Target, a bacterial acyl carrier protein: MEKQFYEILENILETKVDENTNLSMENCKNWTSLAHIDIIMSLEEEFEIKFNKEDLSLLKSQSALLEKIQTLKAEK

Starting antibody Fv: VH: EVQLQQSGAELVRAGSSVKMSCKASGYTFTKYYMNWVKQRPGQGLEWIGYIKTEDGKTKYNEKFKGKTTLTVDKSSSTAYMQLRSLTSEDSAVYFCARPLRPGSHQALAYWGQGTTLTVSS VL: DIQMTQTTSSLSASLGDRVTISCRASQDVRWGLNWYQQKPDGTVSLLIYYISNLLSGVPSRFSGSGSGTDYSLTISNLEQEDIATYFCQQVYYLPRTFGGGTKLEIK

Here is the predicted structure of the unmutated complex.
Amino acid sequence: MEKQFYEILENILETKVDENTNLSMENCKNWTSLAHIDIIMSLEEEFEIKFNKEDLSLLKSQSALLEKIQTLKAEK
Amino acid sequence: EVQLQQSGAELVRAGSSVKMSCKASGYTFTKYYMNWVKQRPGQGLEWIGYIKTEDGKTKYNEKFKGKTTLTVDKSSSTAYMQLRSLTSEDSAVYFCARPLRPGSHQALAYWGQGTTLTVSS
Amino acid sequence: DIQMTQTTSSLSASLGDRVTISCRASQDVRWGLNWYQQKPDGTVSLLIYYISNLLSGVPSRFSGSGSGTDYSLTISNLEQEDIATYFCQQVYYLPRTFGGGTKLEIK
């Protein structure tokens, strides 16, 4: 799970992404609004989940996304 | 310059199979998925599926899953689509198309010229 | 499967007109709505992705809008080269699905 998560972000952001990078829309230049859409939709498809609208405002960082995916996968 | 060059028109008998090609140039072939789209005469577009060019994994529209096989040859930067058990319903133009950016949800920014398939009884 | 409906299959307009082409999704497709142009020779080109983002090199007279289930492509100041068929596409759900197309003609 974590390996696919980092690979998706690496491809879209075109920079190294691992457990040590702690990237976000605030600190990563390549994490533009368009890249964010790509990230959200790619993660939803890969992990077979749908983020609800109420959570989207909180899902702007690597750690927030990974934690939410883990929570949604555990609820299945 | 990104280019997708598709193989020439095909006239084949019903019940047979056909394999058409899409040769890519002007970009790193393995970085982008390759999509395939069907257009029957006078009709709209249908998404067939994509293939991950790096590892060969596929995602098919269920409508085409028993009909089609997508493959790639990384050494020649070429994607292939095979159609089996051909009927008149398969007569169409078939396009290959590459996404704008890496990602499965991406808009298809680059299209091949299309391969016309005619299936005769 | 998500149905994409373009109720107008054919549209005639004059040079210089403002034309709006509609597309309705059977459910909310969020950002995943694109527009394509197919010229009479069969050439397909991407115009707009993620509802309103104009692809580099596409004339600024093209614009996209919409949300939820209702989307539009607008062409301001219609030109001869805009003779084509226009397709919407959703990419939020699998399978990816296209609208039936709207053929635009100049009278």

The site was a largely helical surface where Leu34, Ile37 and Met41 lay beside the acidic Asp38, Glu44 and Glu45. Antibody residues are marked HC (heavy chain) or LC (light chain) and numbered sequentially along each chain; unmarked residues belong to the target. Initially, LC Trp31 and LC Tyr50 covered the nonpolar patch, while HC Arg101, LC Arg30 and LC Arg96 paired with Asp38, Glu44 and Glu45, respectively. All structures and changes in binding were predicted by computer, and none was measured. Each variant was made from, and compared with, the incumbent, the best design up to that point.

The variant combining HC Gln106Lys with LC Arg30Asn/Asn53Met ranked lower than the starting design. HC Lys106 in CDR-H3 reached Met41 and formed a salt bridge with Glu45, and LC Met53 kept the contact with Leu34. However, LC Asn30 gave up the salt bridge to Glu44, and HC His105 shifted from Glu45 to Asp38. The lost charge pair may have mattered, but no edit was tested alone.

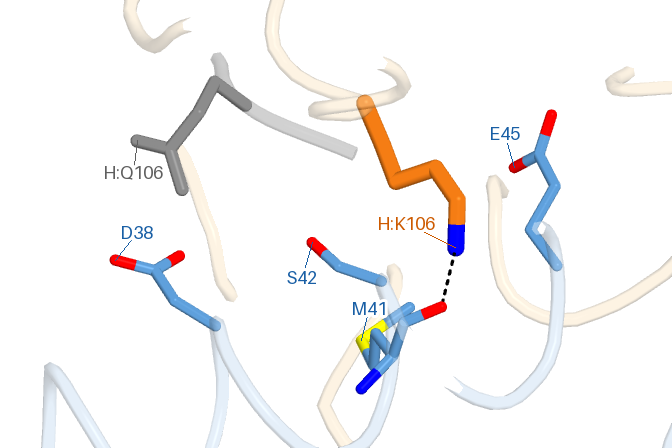
HC Gln106Lys near Asp38, Met41, Ser42 and Glu45, with the old side chain gray, the new one orange and target residues blue. These views use one predicted model apiece and draw its polar contacts as dashes; a bond that most other predictions lack is treated as absent in the text.

LC Asn53Gln, in CDR-L2, ranked higher and became the incumbent. Both amides rested against Leu34, while nearby LC Tyr49 lost its contact with that residue. The longer glutamine may have fitted the leucine better, although the contacts offered no clear explanation.

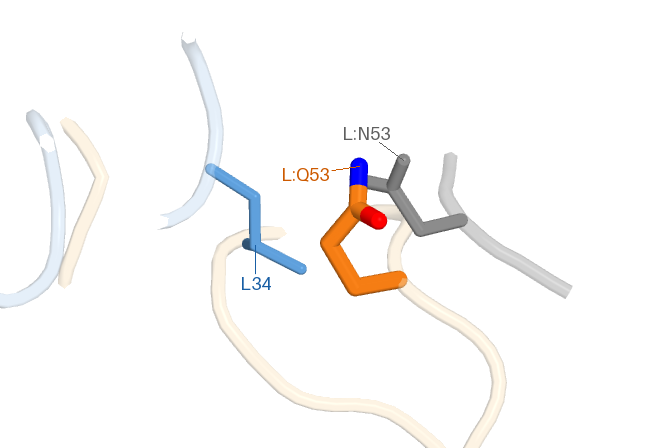
LC Asn53Gln beside Leu34.

LC Gly32Val ranked far lower. This CDR-L1 glycine had only grazed Met41, and with valine the complex could not be modelled with confidence. A branched side chain probably crowded the interface or distorted the loop carrying LC Trp31.

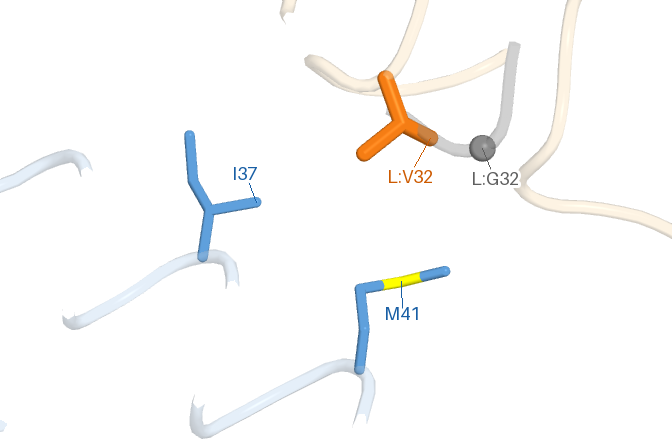
LC Gly32Val near Ile37 and Met41.

With HC Ser104Val, in CDR-H3, the design ranked higher, and the edit was retained. The serine had made little contact with Glu45 and Glu46, whereas valine packed against Ser42 and Glu45. HC Gln106 also gained a hydrogen bond to Glu45, though LC Tyr92 left Met41. A compact nonpolar group apparently sat more snugly against the helix.

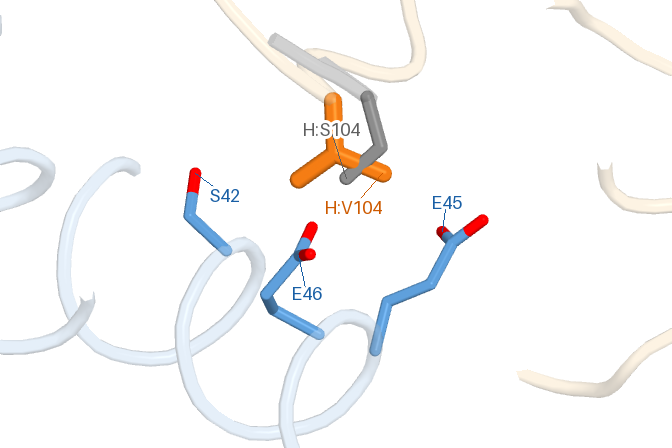
HC Ser104Val with Ser42, Glu45 and Glu46.

The CDR-H3 variant HC Gly103Tyr/His105Pro/Gln106Phe ranked higher, and all three edits were carried forward. HC Tyr103 met Asn11, where glycine had made no stable contact. HC Pro105 gave up the histidine's hydrogen bond to Asp38, and HC Phe106 traded hydrogen bonds to Glu45 and the Met41 backbone for packing across Met41, Ser42 and Glu45. HC Val104 now reached Ile12, and HC Arg101 lay against Leu34. Broader packing seemed to outweigh the lost polar contacts, but this comparison could not apportion the credit.

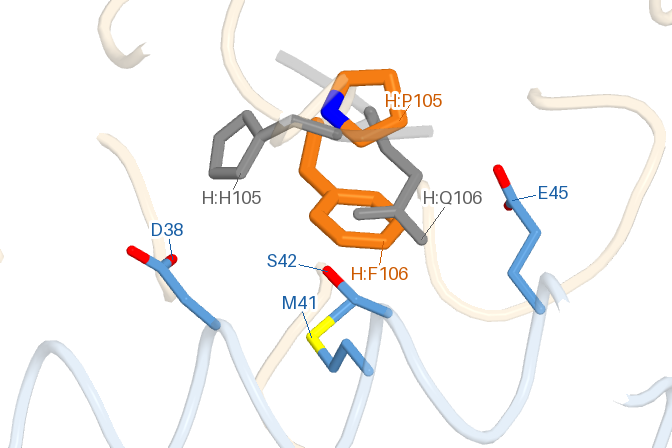
HC His105Pro/Gln106Phe with Asp38, Met41, Ser42 and Glu45.

LC Tyr92Arg, in CDR-L3, ranked level with the incumbent and was not kept. A salt bridge to Glu44 replaced the tyrosine's hydrogen bond and packing there, while the packing and backbone hydrogen bond with Lys50 persisted. LC Asp28 and LC Arg30 both lost contact with Lys53. Either side chain appeared able to serve Glu44.

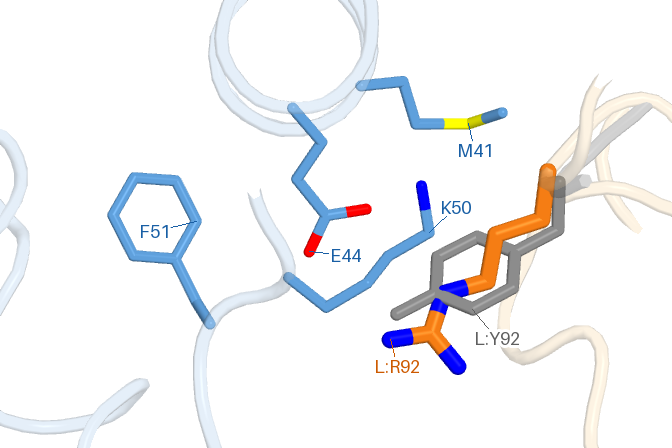
LC Tyr92Arg among Met41, Glu44, Lys50 and Phe51.

HC Val104Tyr lowered the ranking. Valine had nestled against Ile12 and Asp38, but tyrosine lost Ile12 and only brushed Asp38, and HC Arg101 came off Leu34. Together with the serine comparison, this suggested a space suited to a small hydrophobic group and too tight for a ring.

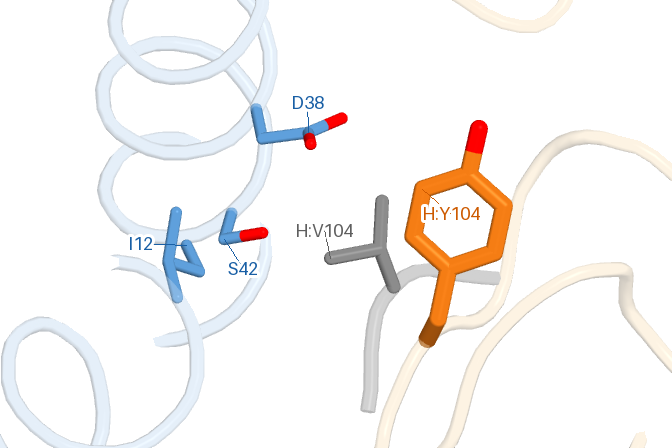
HC Val104Tyr near Ile12, Asp38 and Ser42.

The ranking was essentially unchanged by HC Tyr50Ser, in CDR-H2, and the incumbent stood. Serine lost the hydrogen bond to Glu45, HC Lys52 lost its salt bridge to Glu46, and HC Glu54 approached the like-charged Glu7. HC Lys59, however, now paired with Glu45 and Glu46, which may have compensated.

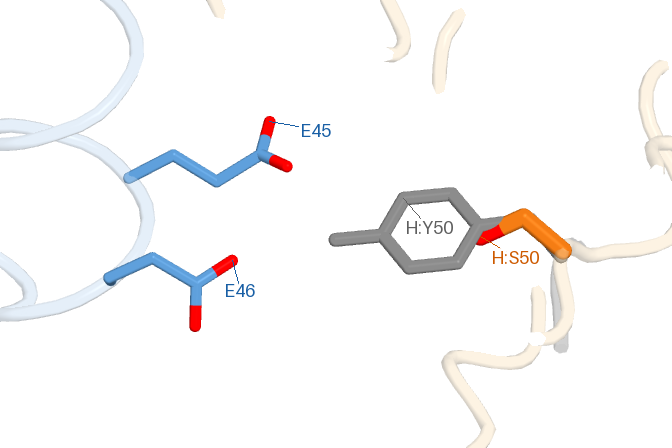
HC Tyr50Ser with Glu45 and Glu46.

The reversion HC Phe106Gln ranked lower. Glutamine kept Met41 but no longer covered Ser42 or Glu45, and HC Arg101 again left Leu34. This isolated one of the three joint CDR-H3 edits and indicated that the phenylalanine contributed in the remodelled loop.

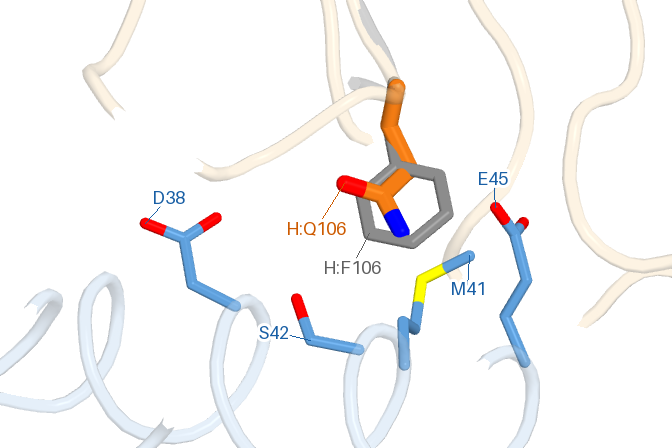
HC Phe106Gln against Asp38, Met41, Ser42 and Glu45.

HC Tyr33Phe, in CDR-H1, ranked about the same and was set aside. Tyrosine had been only marginally in touch with Glu46, and phenylalanine had no lasting target contact, so the hydroxyl seemed dispensable.

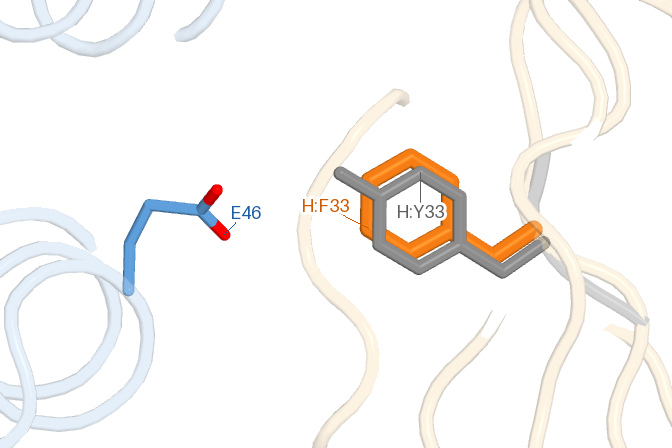
HC Tyr33Phe near Glu46.

For HC Phe106Arg the ranking was lower. Arginine kept the Met41 contact, formed a salt bridge with Asp38, and hydrogen-bonded to Ser42 and the Asp38 backbone. It lost the ring's packing on Ser42 and Glu45, and HC Arg101 withdrew from Leu34. Even on this acidic surface, the new polar bonds apparently did not repay the lost packing and the cost of desolvating a charge.

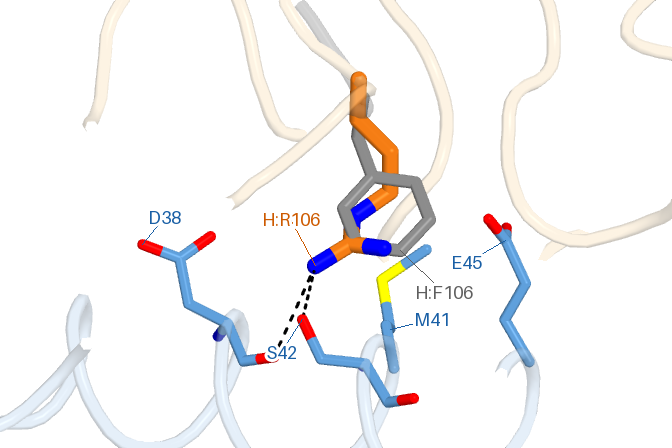
HC Phe106Arg with Asp38, Met41, Ser42 and Glu45.

HC Phe106Leu ranked far lower. Leucine retained Met41 but not Ser42 or Glu45, and LC Tyr50 lost its own contact with Met41. Hydrophobicity alone was evidently insufficient, which pointed to the ring's breadth and flatness. Why leucine fared so much worse than the polar residues was not clear from the contacts.

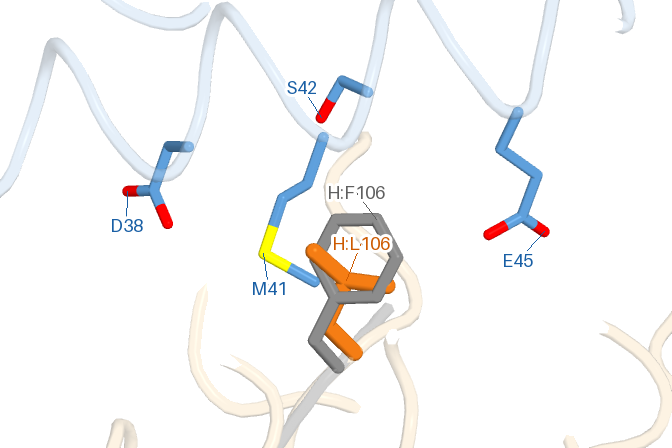
HC Phe106Leu beside Asp38, Met41, Ser42 and Glu45.

LC Tyr50Trp, in CDR-L2, also ranked lower. Tyrosine had spanned Leu34, Ile37 and Met41 while hydrogen-bonding to Asp38; tryptophan kept only Ile37 and Met41. HC Arg101 lost Leu34 and HC Phe106 lost Glu45, suggesting that the bulkier ring disturbed its neighbours as well as removing a useful hydroxyl.

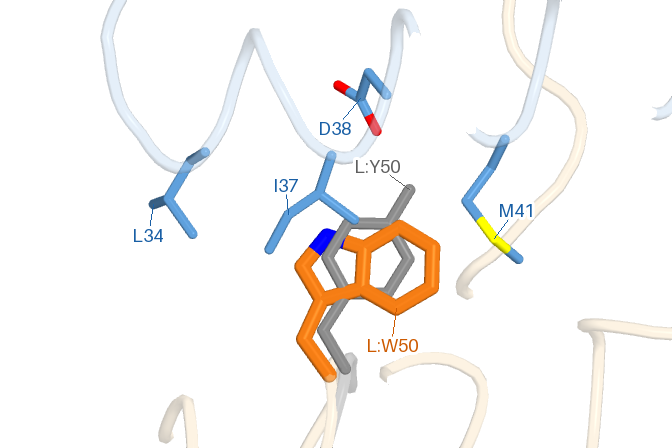
LC Tyr50Trp with Leu34, Ile37, Asp38 and Met41.

The CDR-H2 charge reversal HC Lys59Glu made no appreciable difference to the ranking and was not adopted. Lysine had only skirted Glu45 and Glu48, and glutamate made no persistent contact. With HC Tyr50 present, this position seemed too peripheral for its charge to matter.

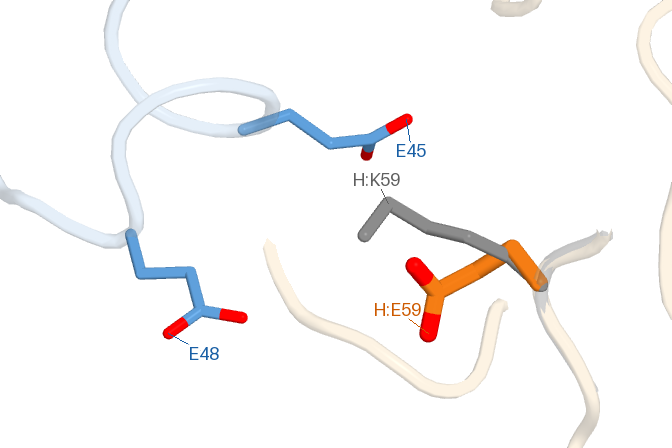
HC Lys59Glu near Glu45 and Glu48.

LC Asp28Gln, in CDR-L1, ranked alongside the incumbent and did not replace it. The salt bridge to Lys53 disappeared, and LC Arg30 moved from Lys53 to Leu56. That charge pair was probably worth little at the solvated rim.

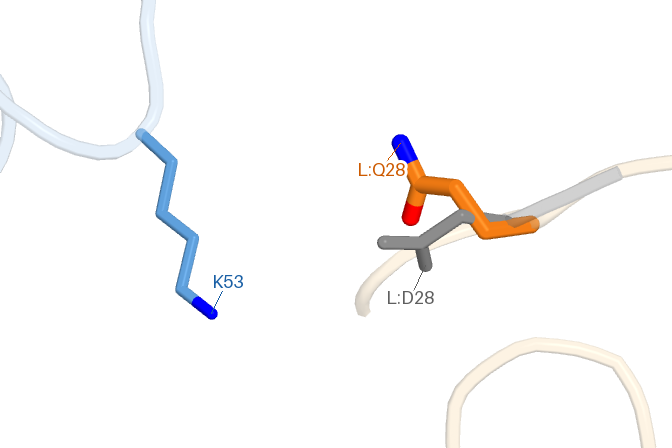
LC Asp28Gln beside Lys53.

The best design overall carried HC Gly103Tyr/Ser104Val/His105Pro/Gln106Phe and LC Asn53Gln. It ranked far higher than the start, and its interface was predicted with confidence.

Final design: VH: EVQLQQSGAELVRAGSSVKMSCKASGYTFTKYYMNWVKQRPGQGLEWIGYIKTEDGKTKYNEKFKGKTTLTVDKSSSTAYMQLRSLTSEDSAVYFCARPLRPYVPFALAYWGQGTTLTVSS VL: DIQMTQTTSSLSASLGDRVTISCRASQDVRWGLNWYQQKPDGTVSLLIYYISQLLSGVPSRFSGSGSGTDYSLTISNLEQEDIATYFCQQVYYLPRTFGGGTKLEIK

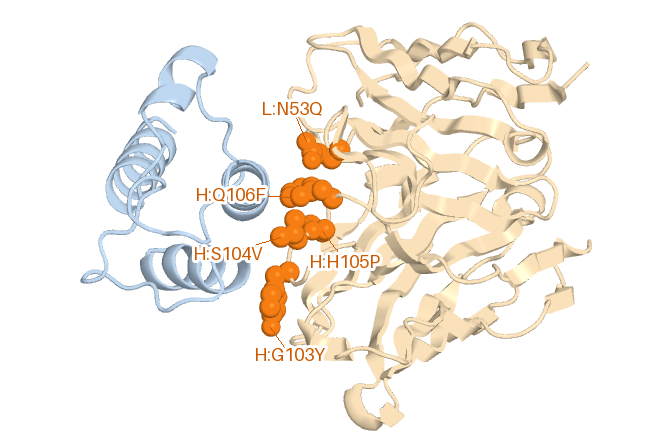
The final complex, with the target pale blue, the antibody pale orange and side chains that differ from the start as orange spheres.

Overall, the predictions favored close, shape-matched packing on the helix running from Leu34 to Glu45. They preferred phenylalanine at HC 106 across Met41, Ser42 and Glu45, a compact valine at HC 104 against Ile12, and tyrosine at LC 50 to cover the nonpolar patch and bond to Asp38. Glutamine was preferred to asparagine at LC 53, and glycine to valine at LC 32. LC Trp31 and the arginines at HC 101, LC 30 and LC 96 held central contacts in the final model, although none was varied alone, and HC Tyr103 and HC Pro105 were supported only as part of a group. The substitutions tried at HC 33, 50 and 59 and LC 28 and 92 were tolerated without gain. The changes to avoid, by these predictions, were added bulk at LC 32, larger rings at HC 104 or LC 50, and replacement of the HC 106 ring with an aliphatic, polar or charged side chain.